# Tuning a helical minibinder against a nucleotidyltransferase domain

A tyrosine stands out on one helix of the target, a polymerase beta nucleotidyltransferase domain-containing protein from the Patescibacteria group. The site around it includes a neighbouring phenylalanine, a pair of arginines, aspartates on nearby strands and the start of another helix. All structures and binding outcomes here were computed, and none came from an experiment.

Target sequence: MKSTDIIIEQLKKTKPQAIILFGSAARGEMGKDSDFDLLVIQETKKDYFDRVREVRAEIRANVPLDIIVLTPKEARELPKKNSFFAQILKEGKLLYGRI

Starting binder: NGLTPAEEREKERLLREYIAFFKLFQRILRFILRNPGASRQEVIDTLKFIIIAIEKIIEVLNQ

Modelled complex:
């Protein structure tokens, strides 16, 4: 079982709408020190820091992770005005759920 | 200092989390600045998150 599969199962506890792999892992360019870059889409009223803390607290895997948490509304709107998030949707690999 | 060992471990965990958040937004900023289509507003918005991360780090260090 891949480390990503284990992480996805742990993240399901927060009831995400979608989980997207992005960055070097999604491009097939992993190096020895590369982090896994995850965009988690889920409904929440928490501020940005608290969202990430909540999601990270469910992960028991010993791998380096970068996590972004957006609401479904933010995931629709940010790519229209932010080129980094537009690139995530362009190159990202859907691991779970629906955008 | 007046912190228990448990409180020190939690402080260290928070610090690592905020530093990771700072590094992520620094990476986002670098991407945006290399993009010829990037807007001034997306640069400003990203900088605001970096400032917030720095303030959180300072707040933890002052505990």
């Amino acid at each position: 079982m891949k480390s990503t599969d284990i992480i996805i199962e742990q993240l399901k506890k927060t009831k995400p709408q979608a989980i997207i792999l992005f960055g070097s892992a999604a491009r097939g360019e992993m190096g020895k020190d590369s982090d896994f870059d995850l965009l988690v889409i889920q409904e929440t009223k928490k501020d940005y820091f608290d969202r990430v803390r909540e999601v990270r607290a469910e992960i028991r895997a010993n791998v380096p992770l970068d996590i972004i948490v957006l609401t479904p509304k933010e995931a629709r709107e940010l790519p229209k005005k932010n080129s980094f998030f537009a690139q995530i949707l362009k190159e990202g690999k859907l691991l779970y759920g629906r955008i | 200092n007046g912190l228990t060992p448990a409180e020190e471990r939690e402080k260290e965990r928070l610090l690592r989390e905020y530093i990771a958040f700072f590094k992520l937004f620094q990476r986002i900023l670098r991407f945006i600045l290399r993009n010829p289509g990037a807007s001034r507003q997306e640069v400003i918005d990203t900088l605001k998150f970096i400032i917030i991360a720095i303030e959180k780090i300072i707040e933890v260090l002052n505990q």

The starting binder was modelled with two helices against this site. Its first helix ran from the target's R53, past Y48 and F49, across the strand residues D37, D66 and I68, and on to F84. Its second helix touched target N82, S83 and F49. Each trial applied mutations to the parent, meaning the best design up to that point, and was judged against it.

## Trial 1: R27Q

R27Q gave a predicted loss. In the parent, this first-helix arginine formed salt bridges with target D37 and D66. The variant could not be placed reliably on the target, but a neutral glutamine was probably a poor substitute for a positive charge between two carboxylates.

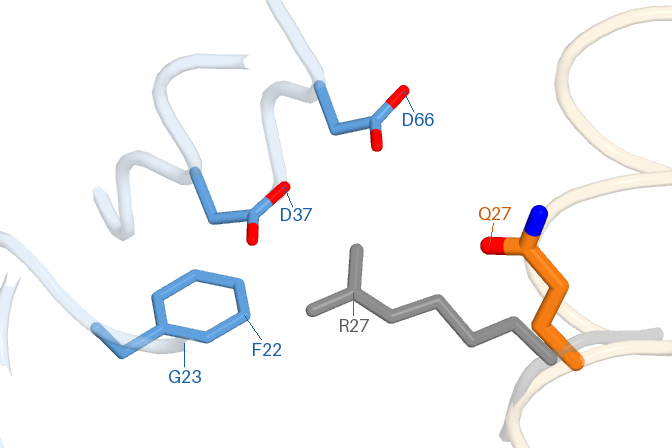
R27Q is shown with the old side chain in gray, the new one in orange and target F22, G23, D37 and D66 in blue. Throughout, dashed lines are the polar contacts of just the one model drawn; a bond that most other predictions lack is treated as absent in the text.

## Trial 2: I28V+E42R

I28V+E42R was predicted to bind far more weakly. Binder I28 had rested against target F84, while E42, on the second helix, had touched target N82 and hydrogen-bonded to the backbone and side chain of S83. No dependable pose emerged. Either the smaller hydrophobe or the charge reversal could have been responsible.

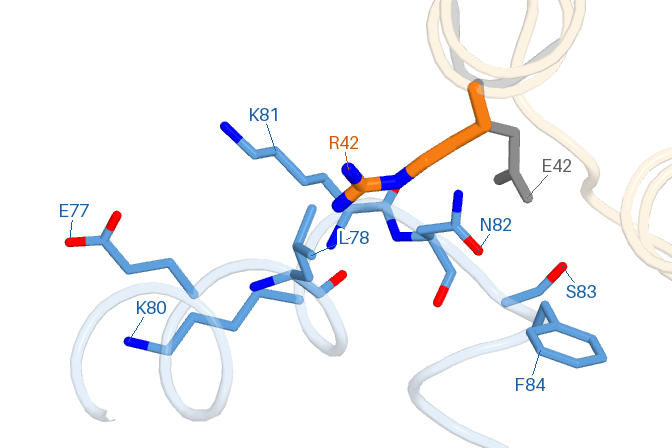
E42R is shown near target K81, N82, S83 and F84, with the variant laid onto the earlier design's pose.

## Trial 3: L24H

L24H was inferior by the score. The leucine, midway along the binder's first helix, had lain against target I68. The variant's placement was uncertain, so it is only an inference that a flat, polar ring suited this aliphatic neighbour less well.

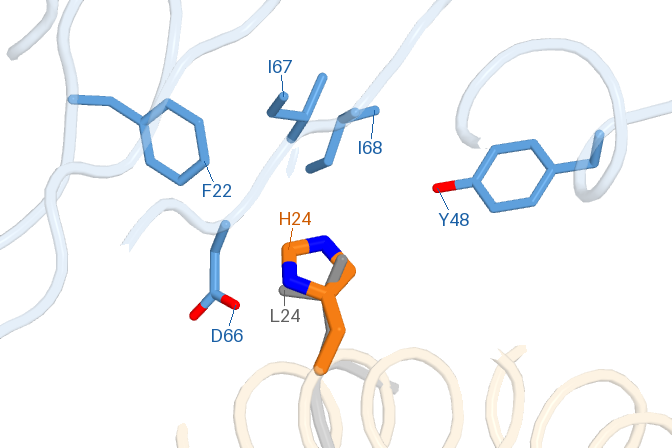
L24H is shown among target F22, Y48, D66, I67 and I68.

## Trial 4: R27A+I28A

R27A+I28A brought a predicted loss. Alanine could neither replace the salt bridges from binder R27 to target D37 and D66 nor offer target F84 as much surface as isoleucine. The model settled on no trustworthy arrangement, and the cost could not be divided between the mutations.

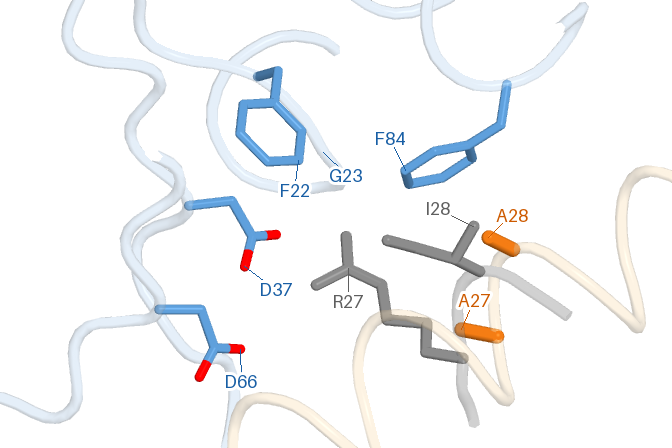
R27A+I28A is shown with target D37, D66 and F84.

## Trial 5: F25T+K56T

With F25T+K56T, the binder was predicted to bind more weakly. Its F25 and K56, on separate helices, had leaned on target Y48 and F49 respectively. Short threonines may have left those rings less covered, although the new pose was too uncertain to show it. The starting design remained the parent.

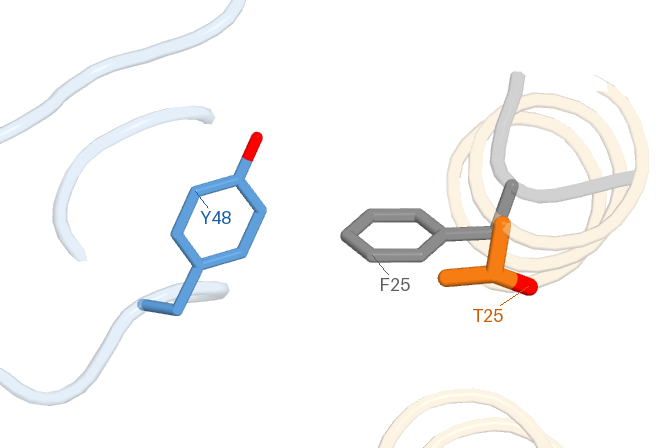
F25T is shown beside target Y48.

## Trial 6: F21Q

F21Q produced a large predicted gain. The first-helix phenylalanine had packed against target Y48 and F49. Glutamine kept the F49 contact, reached V52 and hydrogen-bonded to both Y48 and the backbone of I67. Its amide apparently satisfied polar groups that a phenyl ring could not.

Nearby, binder E17 traded its salt bridge with target R53 for contact with R56. Binder F25 also met target F49, and the binder's own F49 met target Y48. F21Q was carried forward.

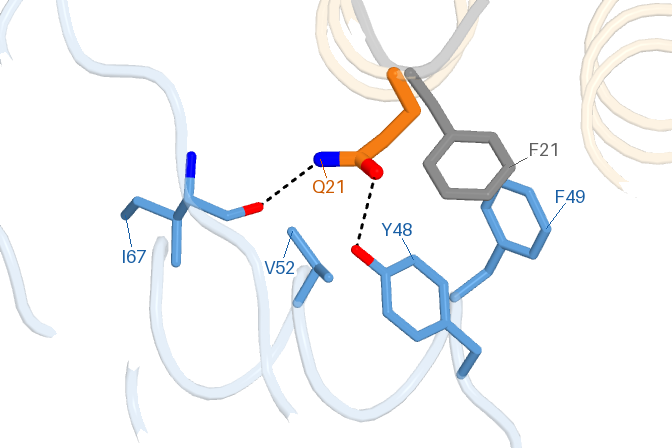
F21Q is shown among target Y48, F49, V52 and I67.

## Trial 7: E42H+I52L

E42H+I52L was far inferior by the score. Binder L52 touched target F49 just as isoleucine had. H42 found a hydrogen bond to the backbone of target K81 but gave up the glutamate's bonds to S83. That exchange seemed the likelier cause, though neither mutation was tested alone.

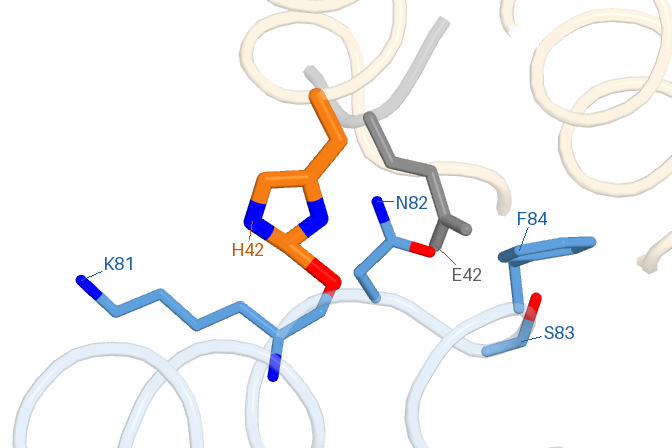
E42H is shown next to target K81, N82, S83 and F84.

## Trial 8: E17S+Y18D

E17S+Y18D was predicted to bind more tightly. On the first helix, D18 replaced the tyrosine's packing against target F49 with a salt bridge to target R53. S17 only grazed the target, where glutamate had lain against R56. Binder R13 also gained a hydrogen bond to the R53 backbone, and binder Q21 added packing with target Y48.

Together, the mutations moved a negative charge one position along the helix, perhaps aiming it better at R53. Both entered the parent.

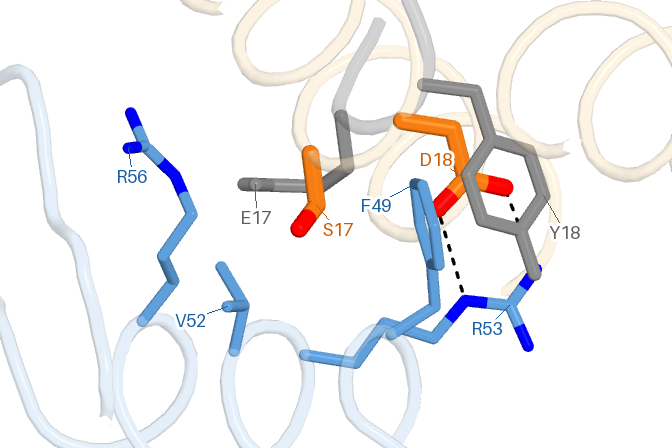
E17S+Y18D is shown with target F49, V52, R53 and R56.

## Trial 9: N35W+E42H

A large predicted loss followed N35W+E42H. The binder's loop residue N35 had hydrogen-bonded to target S83, whereas tryptophan found no lasting partner. H42 again bonded to the target's K81 backbone in place of S83. The serine thus lost both polar partners, which probably outweighed a new contact between binder F49 and target F49.

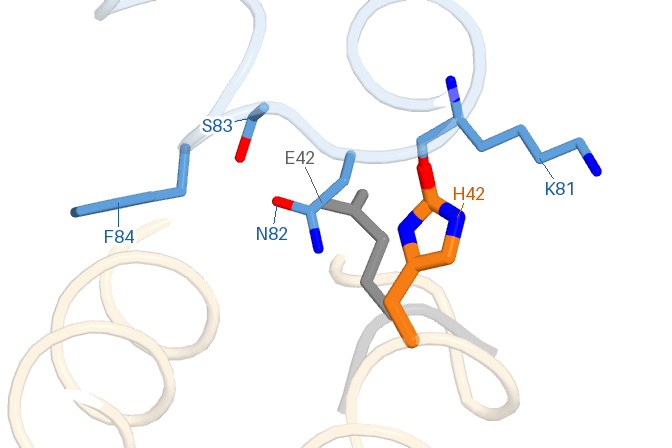
E42H is shown against the target segment from K81 to F84.

## Trial 10: D18Y+R27Q

D18Y+R27Q was predicted to bind much more weakly. The restored tyrosine returned to target F49, and target R53 lost both its salt bridge and its backbone bond to binder R13. Binder Q27 merely brushed target D66, where arginine had paired with D37 and D66. Removing complementary charges at two separate patches plausibly explained the size of the loss.

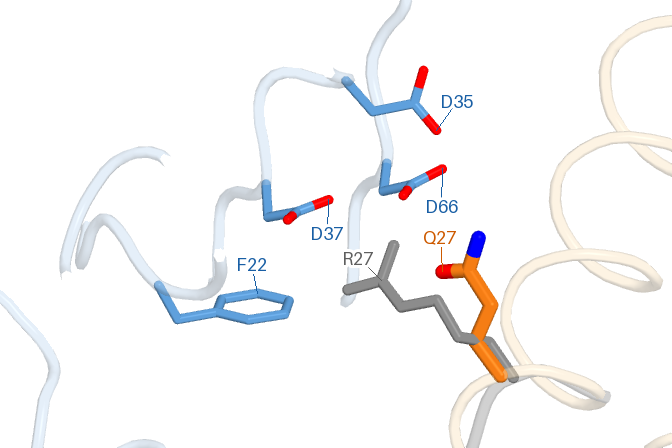
R27Q is shown near target F22, D35, D37 and D66.

## Trial 11: I32S+F49M

I32S+F49M was superior by the score. Binder position 32 made little contact as either isoleucine or serine. On the second helix, M49 lay against both target Y48 and F49, where phenylalanine had engaged only Y48. Binder S17 also settled against target R53. A flexible methionine may have fitted the aromatic pair better, but its share was not isolated. Both mutations were kept.

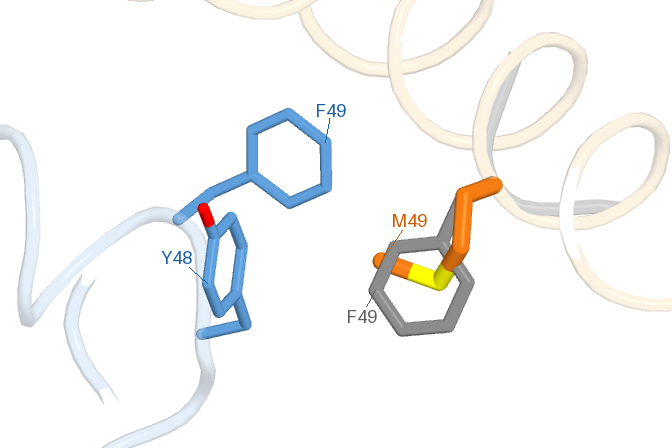
The binder's F49M is shown beside target Y48 and F49.

## Trial 12: S32R+E42K

S32R+E42K led to a large predicted loss. Binder R32 gained a hydrogen bond to target N82, but K42 left S83 for the K81 backbone. Binder N35, F31 and M49 also lost their respective contacts with target S83, Q87 and Y48. Backbone NH groups near the start of a helix generally welcome a carboxylate, which may be why lysine could not stand in for glutamate at S83.

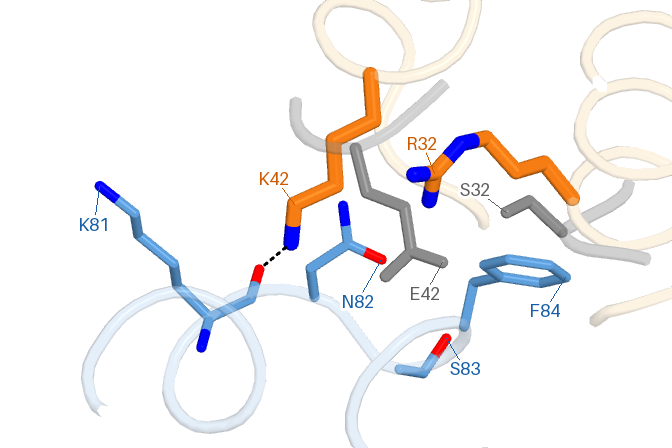
S32R+E42K is shown with target K81, N82, S83 and F84.

## Trial 13: Q21F

The reversion Q21F was predicted to bind far more weakly. Phenylalanine still touched target Y48, F49 and V52, but the hydrogen bonds to Y48 and the I67 backbone disappeared. So did the contacts of binder S17 with target R53 and binder F25 with target F49. As in trial 6, packing alone appeared insufficient at this position.

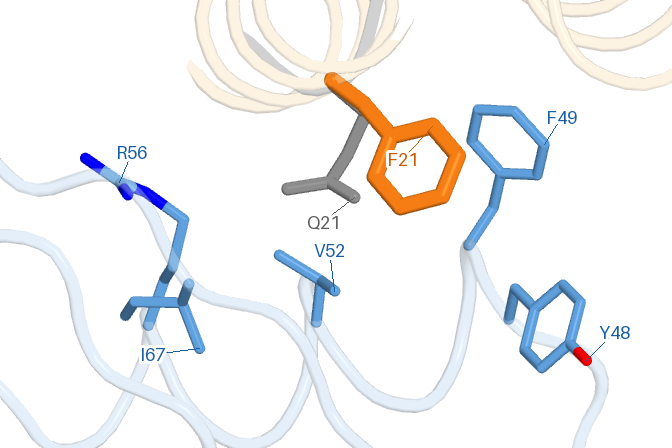
Q21F is shown among target Y48, F49, V52, R56 and I67.

## Trial 14: Q21E

Q21E left predicted binding about unchanged. Glutamate preserved the glutamine's packing and its hydrogen bond to target Y48, while exchanging the I67 backbone bond for a salt bridge to R56. Binder R13 gained contact with target A57, and binder F25 lost target F49. These trades seemed to balance, and the parent kept Q21.

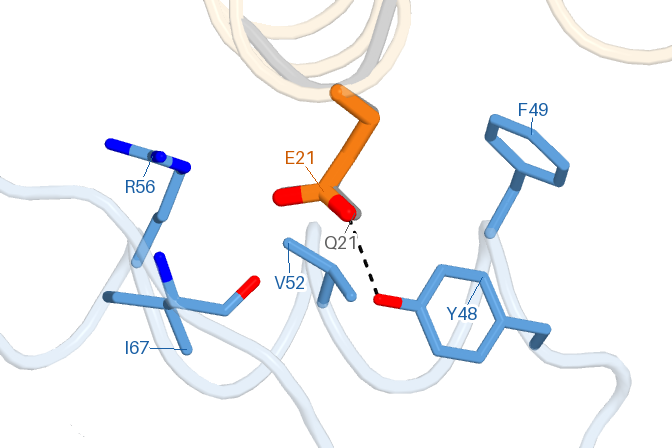
Q21E is shown with target Y48, F49, V52, R56 and I67.

## Trial 15: A20R+L24A

By the score, A20R+L24A was inferior. Binder A20 had scarcely reached the target. Arginine formed salt bridges with target D35 and D66 and bonded to the L65 backbone, but also pressed against the like-charged R56. Meanwhile, binder A24 lost the leucine's packing against target D66 and I68. Repulsion, lost packing or both may have outweighed the added polar contacts.

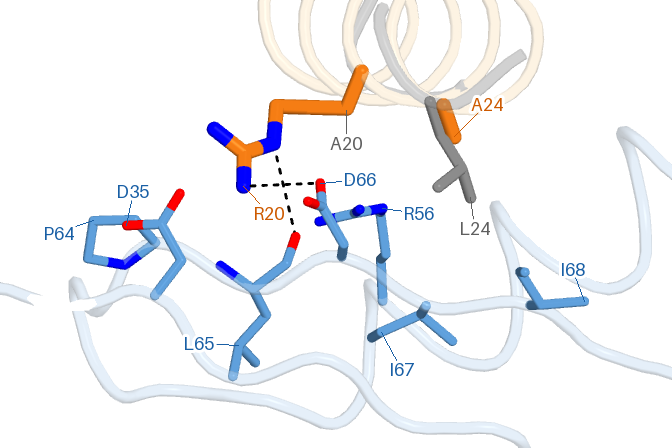
A20R+L24A is shown near target D35, R56, L65, D66 and I68.

## Trial 16: S17A+L24G

For S17A+L24G, the predicted loss was large. Binder A17 touched target R53 as serine had, but G24 had no side chain to offer target D66 and I68. Binder Q21 also lost its hydrogen bonds, and binder K56 its salt bridge with target D47. Glycine probably left a gap and loosened the helix, which would account for effects beyond its own position.

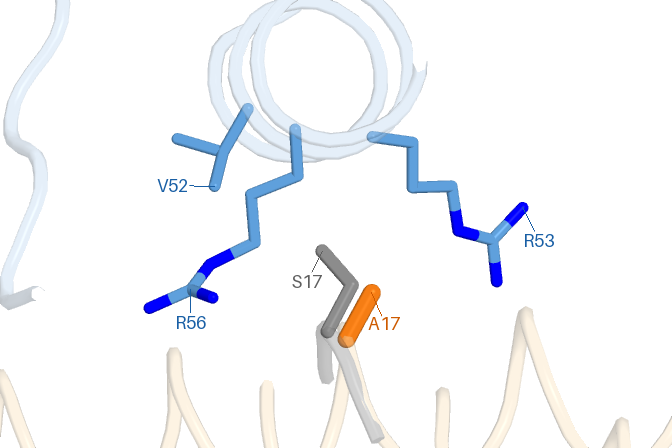
S17A is shown beside target V52, R53 and R56.

## Trial 17: L24K+F31N

L24K+F31N came out far inferior by the score. Binder K24 kept the contacts with target D66 and I68 and added salt bridges to D37 and D66. However, binder N31 hardly reached target F84, whereas phenylalanine had covered S83, F84 and Q87. Binder S17 also slipped off target R53. The missing ring was a plausible cause, as was the cost of partly burying a lysine near binder R27.

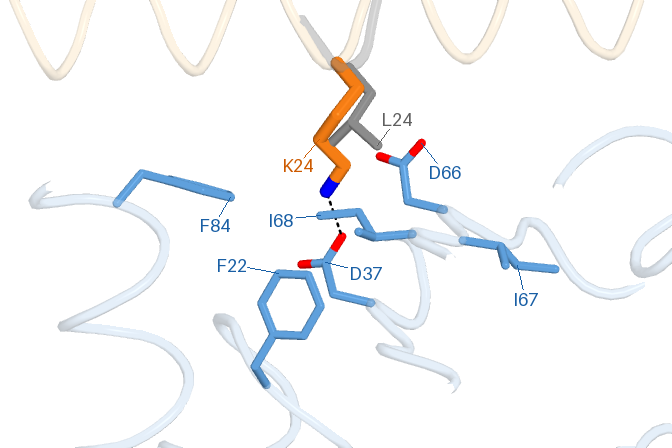
L24K is shown among target D37, D66, I68 and F84.

## Trial 18: Q21E+L24V

Q21E+L24V was roughly level with the parent by the score. Binder E21 again bonded to target Y48 and paired with R56. V24 retained the leucine's contacts with target D66 and I68, and binder I28 picked up target F85. Since Q21E alone had made little difference, valine seemed an acceptable hydrophobe in this setting. Neither mutation was adopted.

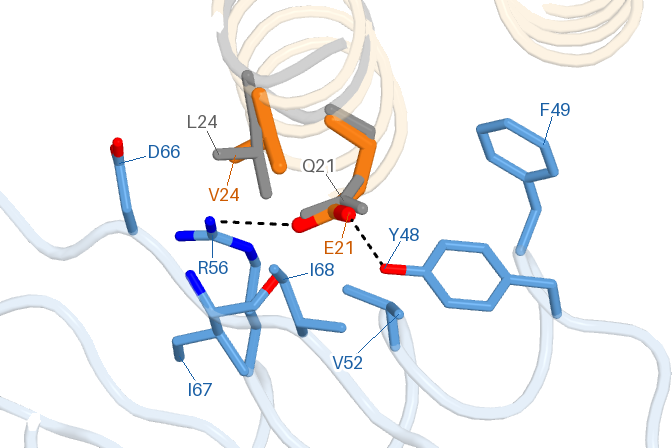
Q21E+L24V is shown with target Y48, R56, D66, I67 and I68.

## Trial 19: A20F+K56Y

A20F+K56Y was predicted to bind more weakly. Binder F20 rested on target R56, which alanine had only skimmed. Binder Y56 touched target F49 and R53 but lacked the lysine's salt bridge to D47. The extra aromatic contact may not have repaid the lost charge pair, and the parent was retained.

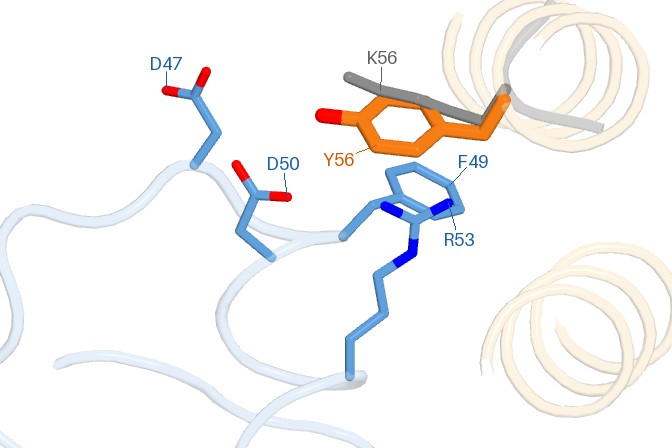
K56Y is shown near target D47, F49, D50 and R53.

## The resulting design: E17S+Y18D+F21Q+I32S+F49M

The best design overall came from trial 11 and included the mutations of trials 6 and 8. It was predicted to bind far more tightly than the start, and its interface was modelled with confidence.

Final binder: NGLTPAEEREKERLLRSDIAQFKLFQRILRFSLRNPGASRQEVIDTLKMIIIAIEKIIEVLNQ

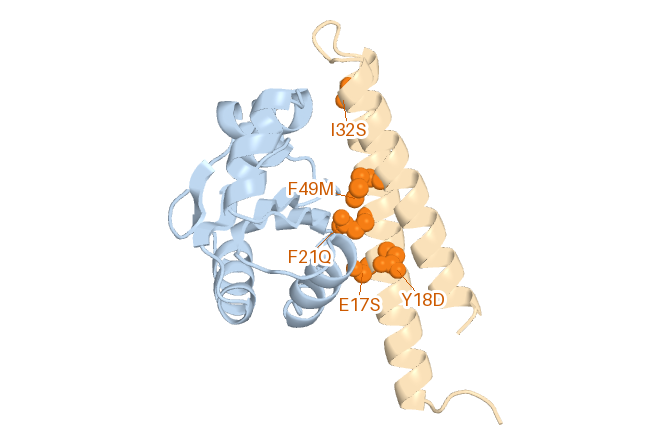
The whole final complex is shown with the target in pale blue, the binder in pale orange and the side chains that differ from the start as orange spheres.

## What this target wants from a binder

At the centre, the predictions favored a side chain at binder position 21 that could hydrogen-bond to target Y48 while packing beside it. Glutamine and glutamate served about equally. Around it, binder F25, M49, I52 and A53 supplied nonpolar cover for the target's Y48 and F49 pair. Position 24 was best given an aliphatic residue, leucine or valine, against target I68, while binder I28 and F31 covered target F84.

Further out, the favored designs matched charges: binder R27 with target D37 and D66, binder D18 with target R53, and binder K56 with target D47. They also held target S83 through hydrogen bonds from binder E42 and N35. Only positions 21, 24 and 27 were tested singly, so the other preferences rest on paired mutations and modelled contacts.

The predictions disfavored phenylalanine at 21, histidine at 24 and loss of the charge at 27. They also went against every variant that replaced E42, cut position 24 down to alanine or glycine, or removed F25, F31 or K56. New salt bridges did not rescue variants that gave up established packing.